# Designing a minibinder against a PadR N-terminal domain

A surface that mixes exposed aromatic rings with long, charged side chains sets a binder two chemical tasks. Nonpolar groups must be covered closely, while polar groups need partners that make up for the water they lose. The site here is such a surface, formed by helices, strands and loops of a transcription regulator PadR N-terminal domain-containing protein from Bacillota.

Target sequence: MEKRKVIEHTGLLVLSLLAGEDMYGYQMIMELARRSDRTFDMKEGTLYPILHGLEKDGTVEAYMQEAPTGRTRKYYHLTKKGAERLRAEEAAWQTYAGAVNAVLRFGAGLSPA

Starting minibinder, 63 residues: SPRVAELIAELQALLDRATSEEDDDEMQDLIDQLEAELGGSAPSNPEFIDVMGDVFDYRAARH

Modelled complex:
């Protein structure tokens, strides 16, 4: 019944998607699934609260633009504040992942050169 | 297919008038029917992708 998890990394993924180009919400869902070979299959109900929070704190900003298929869409843009946050969160993730990997390597008896 | 086009038109019309939680349930029913009709091709169908962009925006605005 109870499950939790890795929700803290979802914001990082959203910022990373927007670093390359502005996207609309459903586009982000499709692109995340595509880039991760469906390891991350984010649902609309998970994404839109994250986007609202990021918009509210100035990490992203939104605007309306015609999508390639002719419909008007709400697009999201990574702000300068957001780009700085992305860089900081990437660095924190690399530090954390490195620490985890170091412990795992040590516990497995693997000897680095 | 004529059925997919009909469902998309119904979903678009619902998006134009939706104001309530009952509309959200009807919207999800239409989406489920669309996915059943399209099967595995739903993620690559341009009309489905287009209308789902509108669905996302509608749901995001309600939060």
């Amino acid at each position: 019944m109870e499950k939790r998890k890795v929700i803290e990394h979802t914001g990082l993924l959203v910022l990373s998607l927007l670093a390359g180009e502005d996207m609309y919400g459903y586009q982000m869902i499709m692109e995340l699934a595509r880039r991760s070979d469906r390891t991350f299959d984010m649902k609309e109900g998970t994404l839109y609260p994250i986007l609202h929070g990021l918009e509210k704190d100035g990490t992203v900003e939104a605007y309306m633009q015609e999508a390639p298929t002719g419909r008007t869409r709400k697009y999201y843009h990574l702000t300068k504040k957001g780009a700085e946050r992305l860089r900081a969160e990437e660095a924190a993730w690399q530090t954390y992942a490195g620490a985890v990997n170091a412990v795992l390597r040590f516990g497995a008896g693997l000897s680095p050169a | 297919s004529p059925r997919v086009a009909e469902l998309i038109a119904e979903l678009q019309a619902l998006l134009d008038r939706a104001t309530s939680e009952e509309d959200d349930d009807e919207m999800q029913d239409l989406i489920d029917q669309l996915e059943a009709e399209l099967g595995g091709s739903a993620p690559s169908n341009p009309e489905f992708i287009d209308v789902m962009g509108d669905v996302f925006d509608y749901r995001a605005a309600r939060h």

All structures are predicted, and every change in binding is a computer model's assessment of them, with nothing measured.

At the start, the binder's third helix supplies nearly the whole interface. Its Ile49, Met52 and Phe56 meet the target's helices, while its Asp50, Asp54 and Asp57 face the target stretch from Thr69 to Lys74. Each trial edits the best design so far, called the parent sequence. Edited positions always belong to the binder.

## 1. Phe56→Trp

Phe56→Trp is disfavored by the calculation. In the parent sequence, this third-helix ring nestles among the target's Gly25, Tyr26, Ile29, Glu44, Leu47, Tyr48 and Leu51. With tryptophan, no reliable binding arrangement emerges. The larger indole may not fit this mostly nonpolar pocket, and Phe56 stays.

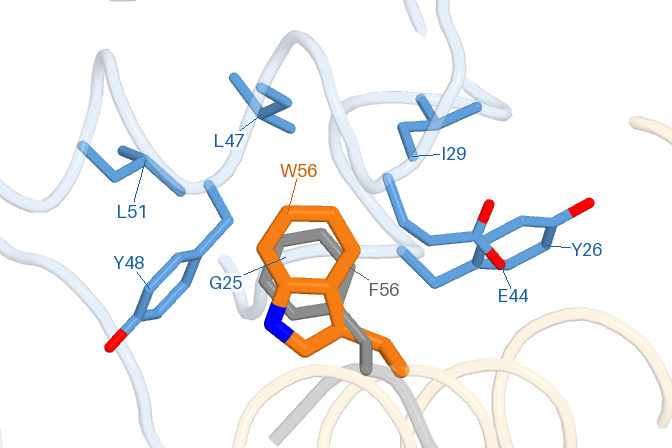
Phe56→Trp among target residues including Tyr26, Ile29, Leu47 and Tyr48, with the old side chain gray, the new one orange and the target's residues blue. Dashes in these pictures mark polar contacts in a single prediction; the text follows the consensus of the predictions, so the two can differ.

## 2. Pro43→Gly and Ala60→Asp

Together, Pro43→Gly and Ala60→Asp are superior by the score, and both are carried forward. Loop position 43 only grazes target Met30, before and after. On the third helix, Ala60 hardly reaches target Tyr48, whereas Asp60 rests against it and hydrogen-bonds to target His52.

Elsewhere, binder Leu15, Asp50 and Asp54 gain contacts with target Arg71, Pro68 and Thr69, respectively. The aspartate's reach and polarity offer a plausible explanation, but a more flexible loop could also contribute.

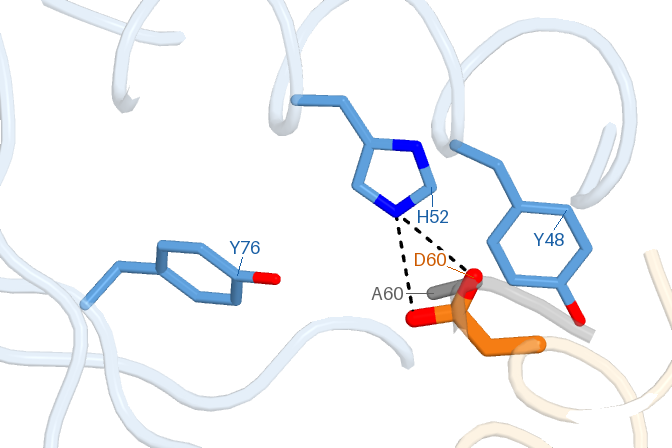
Ala60→Asp beside target Tyr48, His52 and Tyr76.

## 3. Met52→Val

The calculation strongly disfavors Met52→Val. Methionine extends from the third helix to lie against target Tyr26, and the valine variant cannot be placed with confidence. Valine is shorter and branches near the backbone, so it may both miss the ring and sit less comfortably in a helix. Met52 is retained.

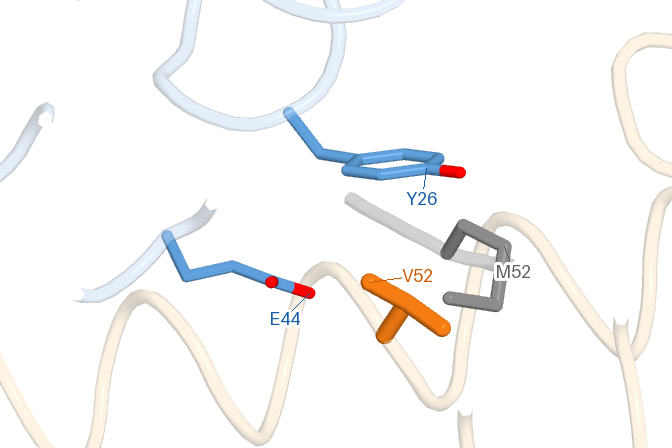
Met52→Val near target Tyr26 and Glu44.

## 4. Gln12→Asn

Gln12→Asn is favored by the calculation and enters the parent sequence. This first-helix position already forms a backbone hydrogen bond with target Arg71. Asparagine preserves it and adds further hydrogen bonding to the same residue, suggesting that the shorter amide is better placed to meet the arginine.

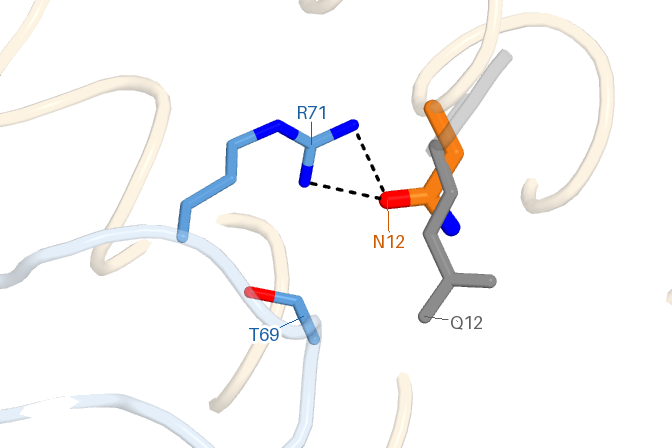
Gln12→Asn with target Thr69 and Arg71.

## 5. Phe48→Asn

By the score, Phe48→Asn is far inferior. The binder's Phe48, on the third helix, only brushes target Tyr26, yet the variant has no dependable docked structure. So light a contact does not explain the loss. The ring may support the binder's own fold, and it stays in place.

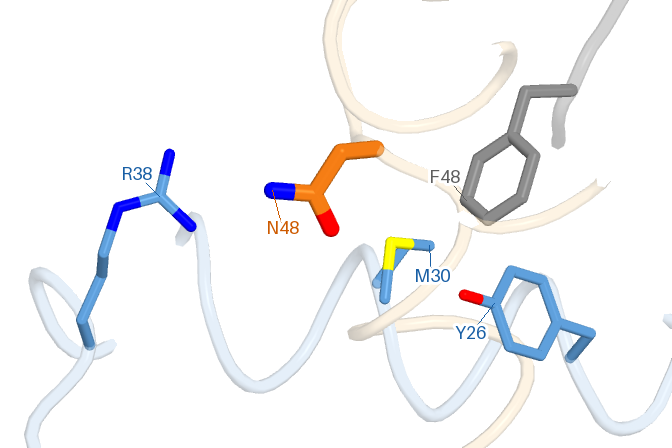
Phe48→Asn near target Tyr26, Met30 and Arg38, with the variant laid onto the earlier design's pose.

## 6. Asp57→Tyr and His63→Leu

Asp57→Tyr with His63→Leu is heavily disfavored, and neither is kept. In the parent sequence, third-helix Asp57 hydrogen-bonds to the backbone of target Lys74, and terminal His63 leans on target Tyr48. The variant's placement is too uncertain to assign contacts. Losing a compact acceptor for the target's backbone is a reasonable suspect, though the edits are not separated here.

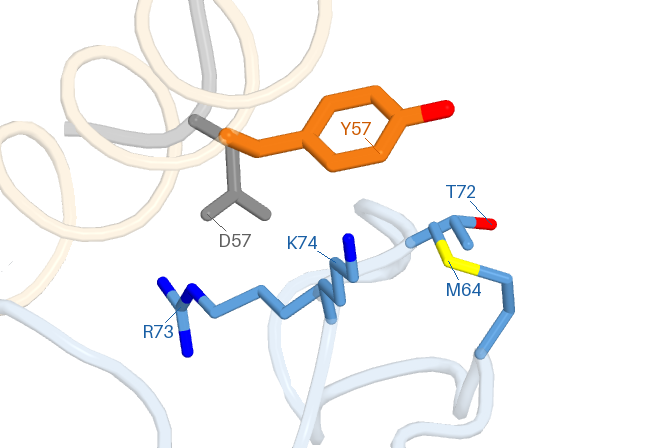
Asp57→Tyr beside target Met64, Thr72, Arg73 and Lys74.

## 7. Asp16→Arg and Asp54→Glu

The pair Asp16→Arg and Asp54→Glu proves much inferior by the score and is dropped. First-helix Asp16 forms a salt bridge with target Arg71, while arginine, bringing a like charge, finds no lasting partner. Third-helix Asp54 hydrogen-bonds to target Thr69 and forms salt bridges with Arg71 and Arg73. Glutamate keeps only the Arg71 bridge.

Binder Asp50 trades target Pro68 for Thr69 and Arg71, and binder Asn12 and Leu15 lose contacts with Arg71. Either the reversed charge or the longer acid could be upsetting this network.

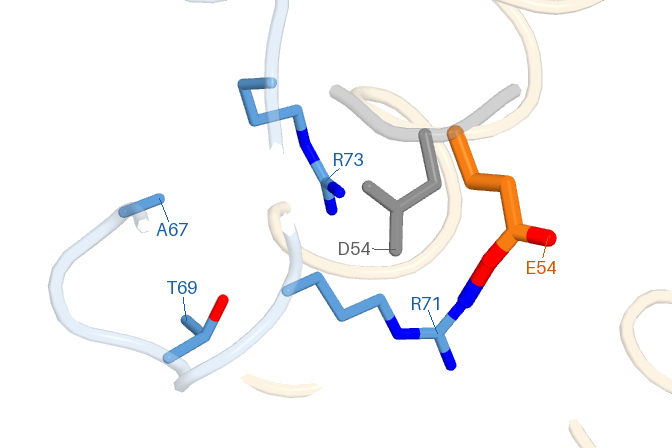
Asp54→Glu among target Ala67, Thr69, Arg71 and Arg73.

## 8. Asn12→His, Gly43→Ala and Asp60→Ser

The calculation disfavors Asn12→His, Gly43→Ala and Asp60→Ser by a wide margin. Histidine gives up Asn12's hydrogen bonds and merely skims target Arg71. Ala43 is as marginal to target Met30 as glycine was. Ser60 still touches target Tyr48 but lacks the bond to His52, perhaps because it is too short.

The contacts that binder Leu15, Asp50 and Asp54 gained in trial 2 also vanish. Polar losses in separate places may add up, and the parent sequence stands.

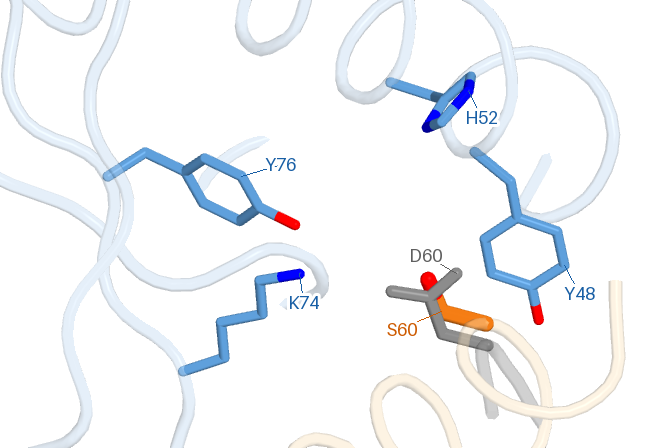
Asp60→Ser with target Tyr48, His52, Lys74 and Tyr76.

## 9. Asp16→Ser and Phe48→Ile

Combining Asp16→Ser with Phe48→Ile gives a design that is far inferior by the score, so both are discarded. Neutral Ser16 loses the salt bridge to target Arg71, and Ile48 loses the faint contact with target Tyr26. Binder Asn12, Leu15 and Asp50 also shed contacts, although Asp60 gains a salt bridge to target Lys74. The result fits a need for the acid at 16, the ring at 48, or both.

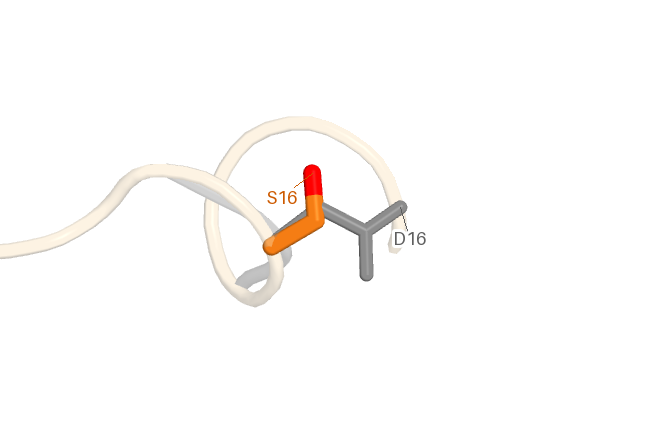
Asp16→Ser, with the old binder laid onto the new pose and no target residue close enough to be drawn.

## 10. Asp54→Trp and Arg59→Ile

Asp54→Trp together with Arg59→Ile is sharply disfavored, leaving the parent sequence unchanged. Asp54 engages target Thr69, Arg71 and Arg73, while Arg59, further along the third helix, pairs with target Glu44 and lies against Tyr48. No trustworthy complex is predicted for the variant. Both replacements are uncharged and hydrophobic, so lost charge pairing is a likely cause.

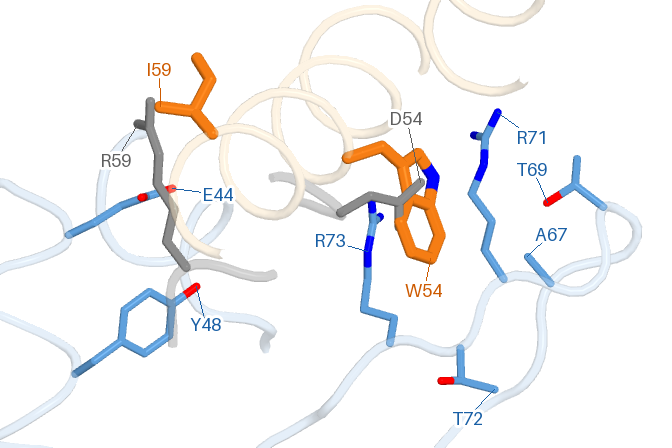
Asp54→Trp and Arg59→Ile with target residues including Glu44, Tyr48, Thr69, Arg71 and Arg73.

## 11. Asp54→Ile

On its own, Asp54→Ile is much inferior by the score and is set aside. Isoleucine still touches target Arg71 and Arg73, but the salt bridges and the Thr69 hydrogen bond are gone. Binder Asp50 also loses target Pro68. Filling this space with hydrocarbon apparently cannot replace the polar bonds.

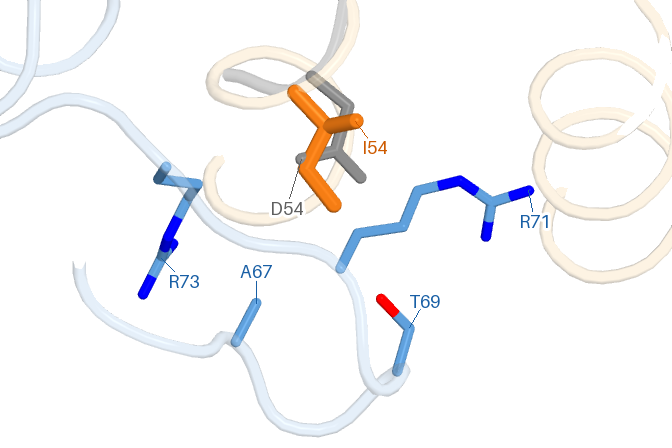
Asp54→Ile against target Ala67, Thr69, Arg71 and Arg73.

## 12. Asp54→Ser

The calculation strongly disfavors Asp54→Ser, and aspartate remains. Serine hydrogen-bonds to target Arg73 but loses Thr69 and Arg71, and binder Asp50 again leaves target Pro68. Polarity alone seems insufficient. Taken with the reduced contacts of glutamate in trial 7, this suggests that position 54 needs both aspartate's charge and its length.

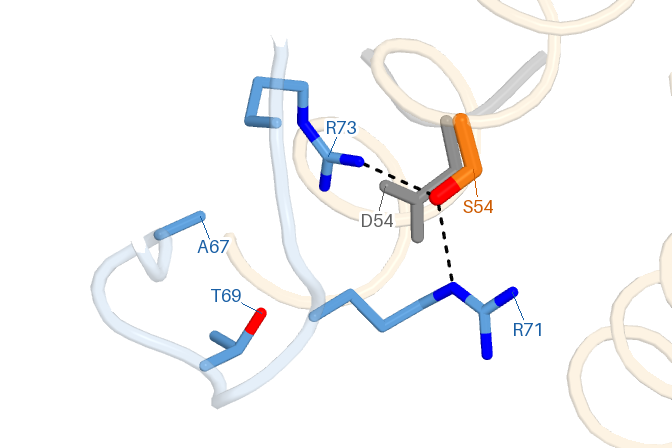
Asp54→Ser with target Ala67, Thr69, Arg71 and Arg73.

## 13. Asn12→Lys, Phe56→Leu and His63→Val

A design carrying Asn12→Lys, Phe56→Leu and His63→Val is far inferior by the score and is not adopted. Lys12 loses the hydrogen bonds to target Arg71, whose charge it shares, and only glances off target Thr69. Leu56 reaches target Tyr26, Glu44 and Tyr48 but not the rest of the pocket. Val63 loses hold of Tyr48. With contacts thinning at every edited position, none can be singled out.

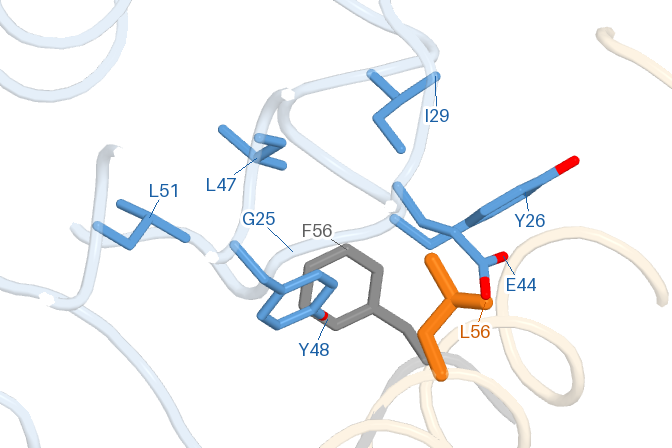
Phe56→Leu among target Gly25, Tyr26, Ile29, Glu44, Leu47, Tyr48 and Leu51.

## 14. Asp57→Ile

Asp57→Ile is heavily disfavored by the calculation. Isoleucine's side chain cannot reproduce the hydrogen bond to the backbone of target Lys74, and the binding geometry becomes uncertain. This single edit shows that Asp57 matters to the prediction, probably through that bond, as suspected in trial 6. The aspartate is kept.

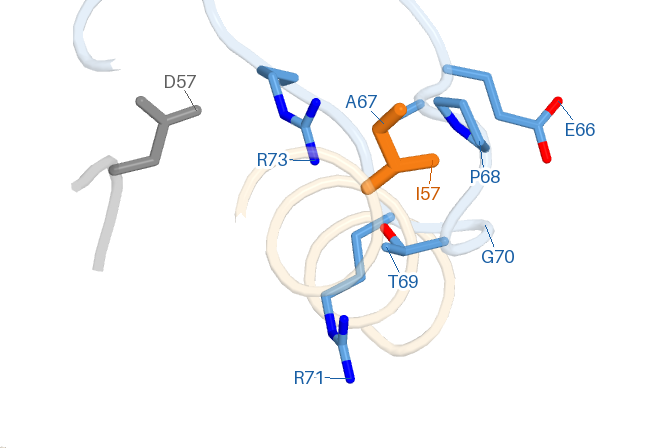
Asp57→Ile with target residues including Pro68, Thr69, Arg71 and Arg73, the variant being laid onto the earlier design's pose.

## 15. Asp50→Gln

Asp50→Gln is superior by the score and joins the parent sequence. This third-helix position keeps its contact with target Pro68 and its backbone hydrogen bond with target Arg73, while the salt bridge to Arg73 becomes a neutral hydrogen bond.

The contacts alone do not explain the gain. An amide may cost less to strip of water, or may ease repulsion from binder Asp54 one turn away, which still provides Arg73 with a counter-charge.

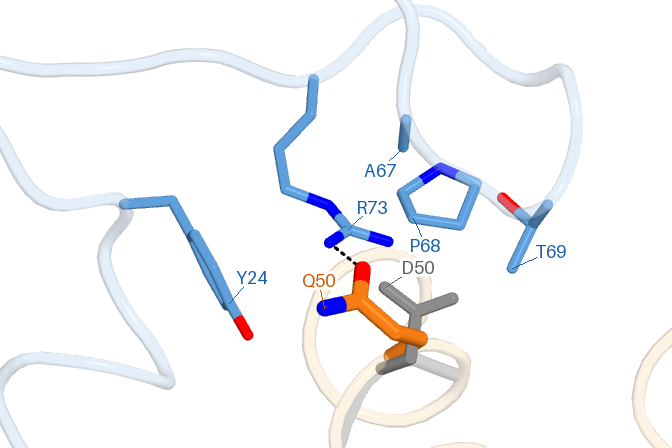
Asp50→Gln near target Tyr24, Ala67, Pro68, Thr69 and Arg73.

## 16. Phe56→Leu

Tested alone, Phe56→Leu is disfavored, though less severely than the combination in trial 13. Leucine retains target Tyr26, Glu44 and Tyr48 but loses Gly25, Ile29, Leu47 and a backbone hydrogen bond with Tyr48. Binder Ile49 gains a contact with target Tyr26, evidently too little to compensate. Leucine appears too small for this pocket and tryptophan too large, so phenylalanine stays.

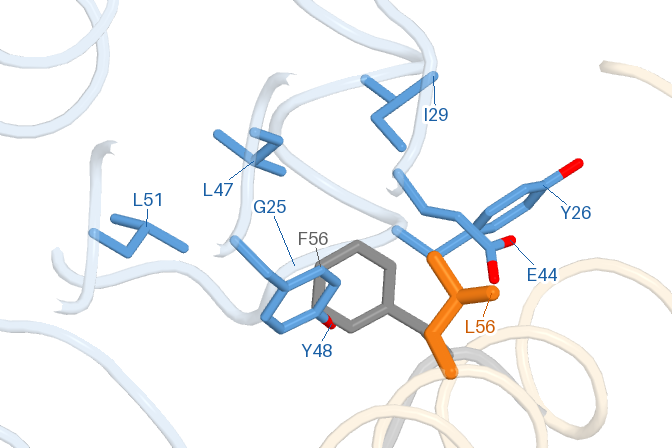
Phe56→Leu with target residues including Gly25, Tyr26, Ile29, Leu47 and Tyr48.

## 17. Asp29→Ser and Ser41→Ala

Asp29→Ser and Ser41→Ala leave the score essentially unchanged. Position 29 lies on the binder's second helix and position 41 in a loop, and neither has a persistent contact with the target before or after. That probably accounts for the indifference, and the parent sequence is retained.

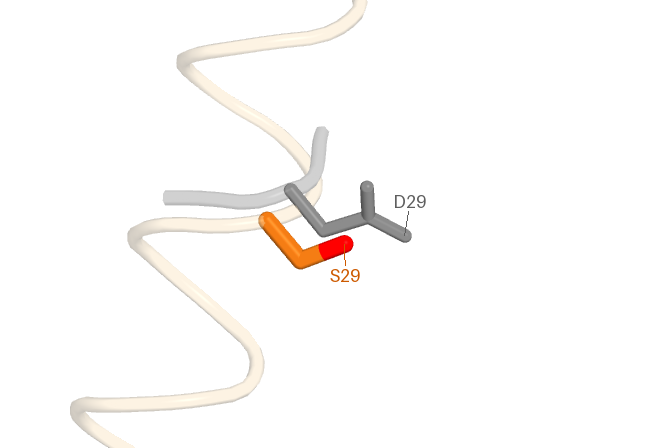
Asp29→Ser, with no target residue close enough to be drawn.

## 18. Gln50→Asp, Arg59→Lys and Asp60→Met

The calculation strongly disfavors Gln50→Asp, Arg59→Lys and Asp60→Met, and none is carried forward. Asp50 restores the salt bridge to target Arg73, undoing trial 15. Lys59 keeps the bridge to target Glu44 but loses Tyr48, perhaps for lack of arginine's flat guanidinium group. Met60 spreads over target Tyr48, Leu51 and His52 without hydrogen-bonding to the histidine.

Binder Phe56 also loses its backbone hydrogen bond with target Tyr48. The reversal at 50 presumably costs something, but each edit's share is unknown.

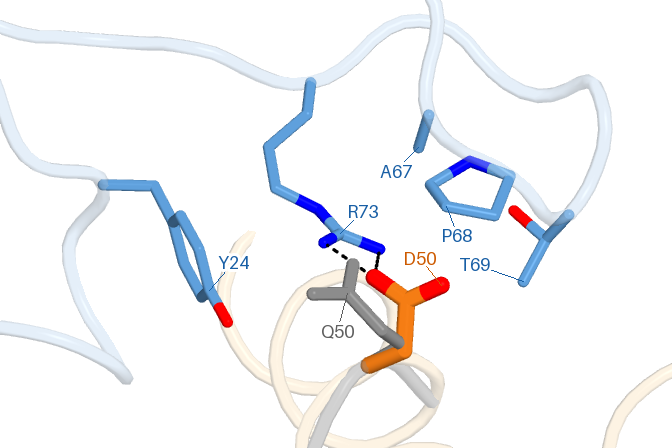
Gln50→Asp beside target Tyr24, Ala67, Pro68, Thr69 and Arg73.

## 19. Asp29→Ser, Tyr58→Trp and His63→Gln

Asp29→Ser, Tyr58→Trp and His63→Gln are favored as a set, and all are kept. Position 29 and third-helix position 58 make no sustained contact with the target in either form. At the binder's C-terminus, glutamine holds the contact with target Tyr48 and also reaches His52. This flexible polar side chain provides the most visible explanation, but it is not tested alone, and Trp58 could act through the binder's fold.

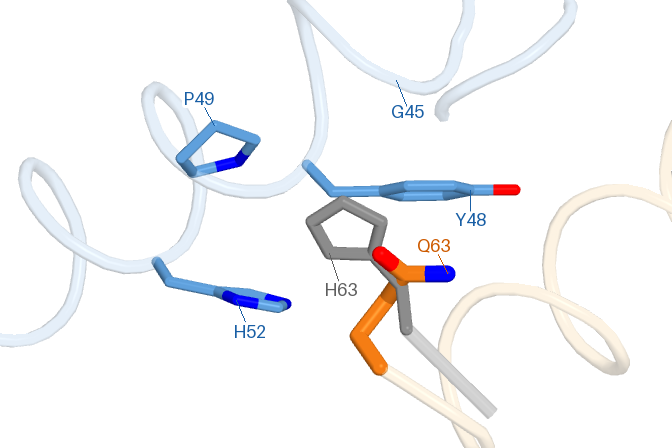
His63→Gln with target Gly45, Tyr48, Pro49 and His52.

## The resulting design and the target's preferences

The best design overall comes from trial 19. It is far superior to the start by the score, and its interface is predicted with confidence. It carries Gln12→Asn, Asp29→Ser, Pro43→Gly, Asp50→Gln, Tyr58→Trp, Ala60→Asp and His63→Gln.

Final sequence: SPRVAELIAELNALLDRATSEEDDDEMQSLIDQLEAELGGSAGSNPEFIQVMGDVFDWRDARQ

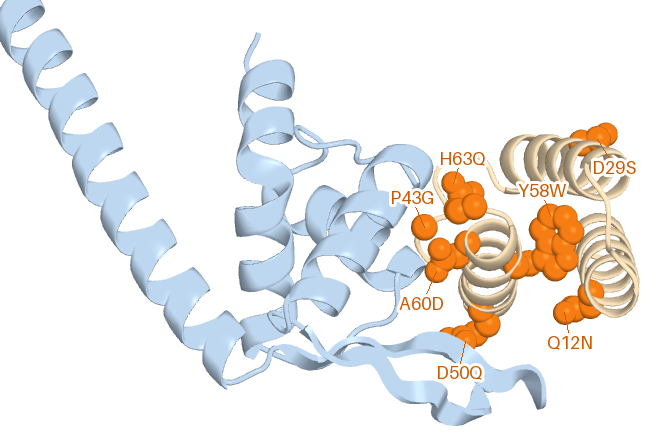
The whole final complex, with the target pale blue, the binder pale orange and the side chains that differ from the start shown as orange spheres.

Against the target's helices, the predictions favor closely fitted nonpolar side chains. Binder Phe56 fills the pocket between target Tyr26 and Tyr48, with binder Met52 on Tyr26 and Ile49 on target Met30. Binder Phe48 is also worth preserving, despite its slight contact.

Along the target's basic strand and adjoining loop, they favor precisely placed polar groups. Binder Asp54 ties together target Thr69, Arg71 and Arg73, and Asp57 bonds to the backbone of target Lys74. Short amides and longer ones each have a place, with asparagine preferred at binder position 12 and glutamine at 50.

The evidence for the remaining interface positions comes from combined edits and is less certain. It supports an acid at binder position 16 for target Arg71, arginine at 59 for target Glu44 and Tyr48, and Asp60 and Gln63 for target Tyr48 and His52.

The predictions argue against resizing Phe56, shortening Met52, replacing Asp54 or Asp57 with hydrophobic residues and, more tentatively, placing positive charge near target Arg71. They favor an acid where it can engage several partners at the right distance, as at 54, while a neutral amide can serve better next to it, as at 50.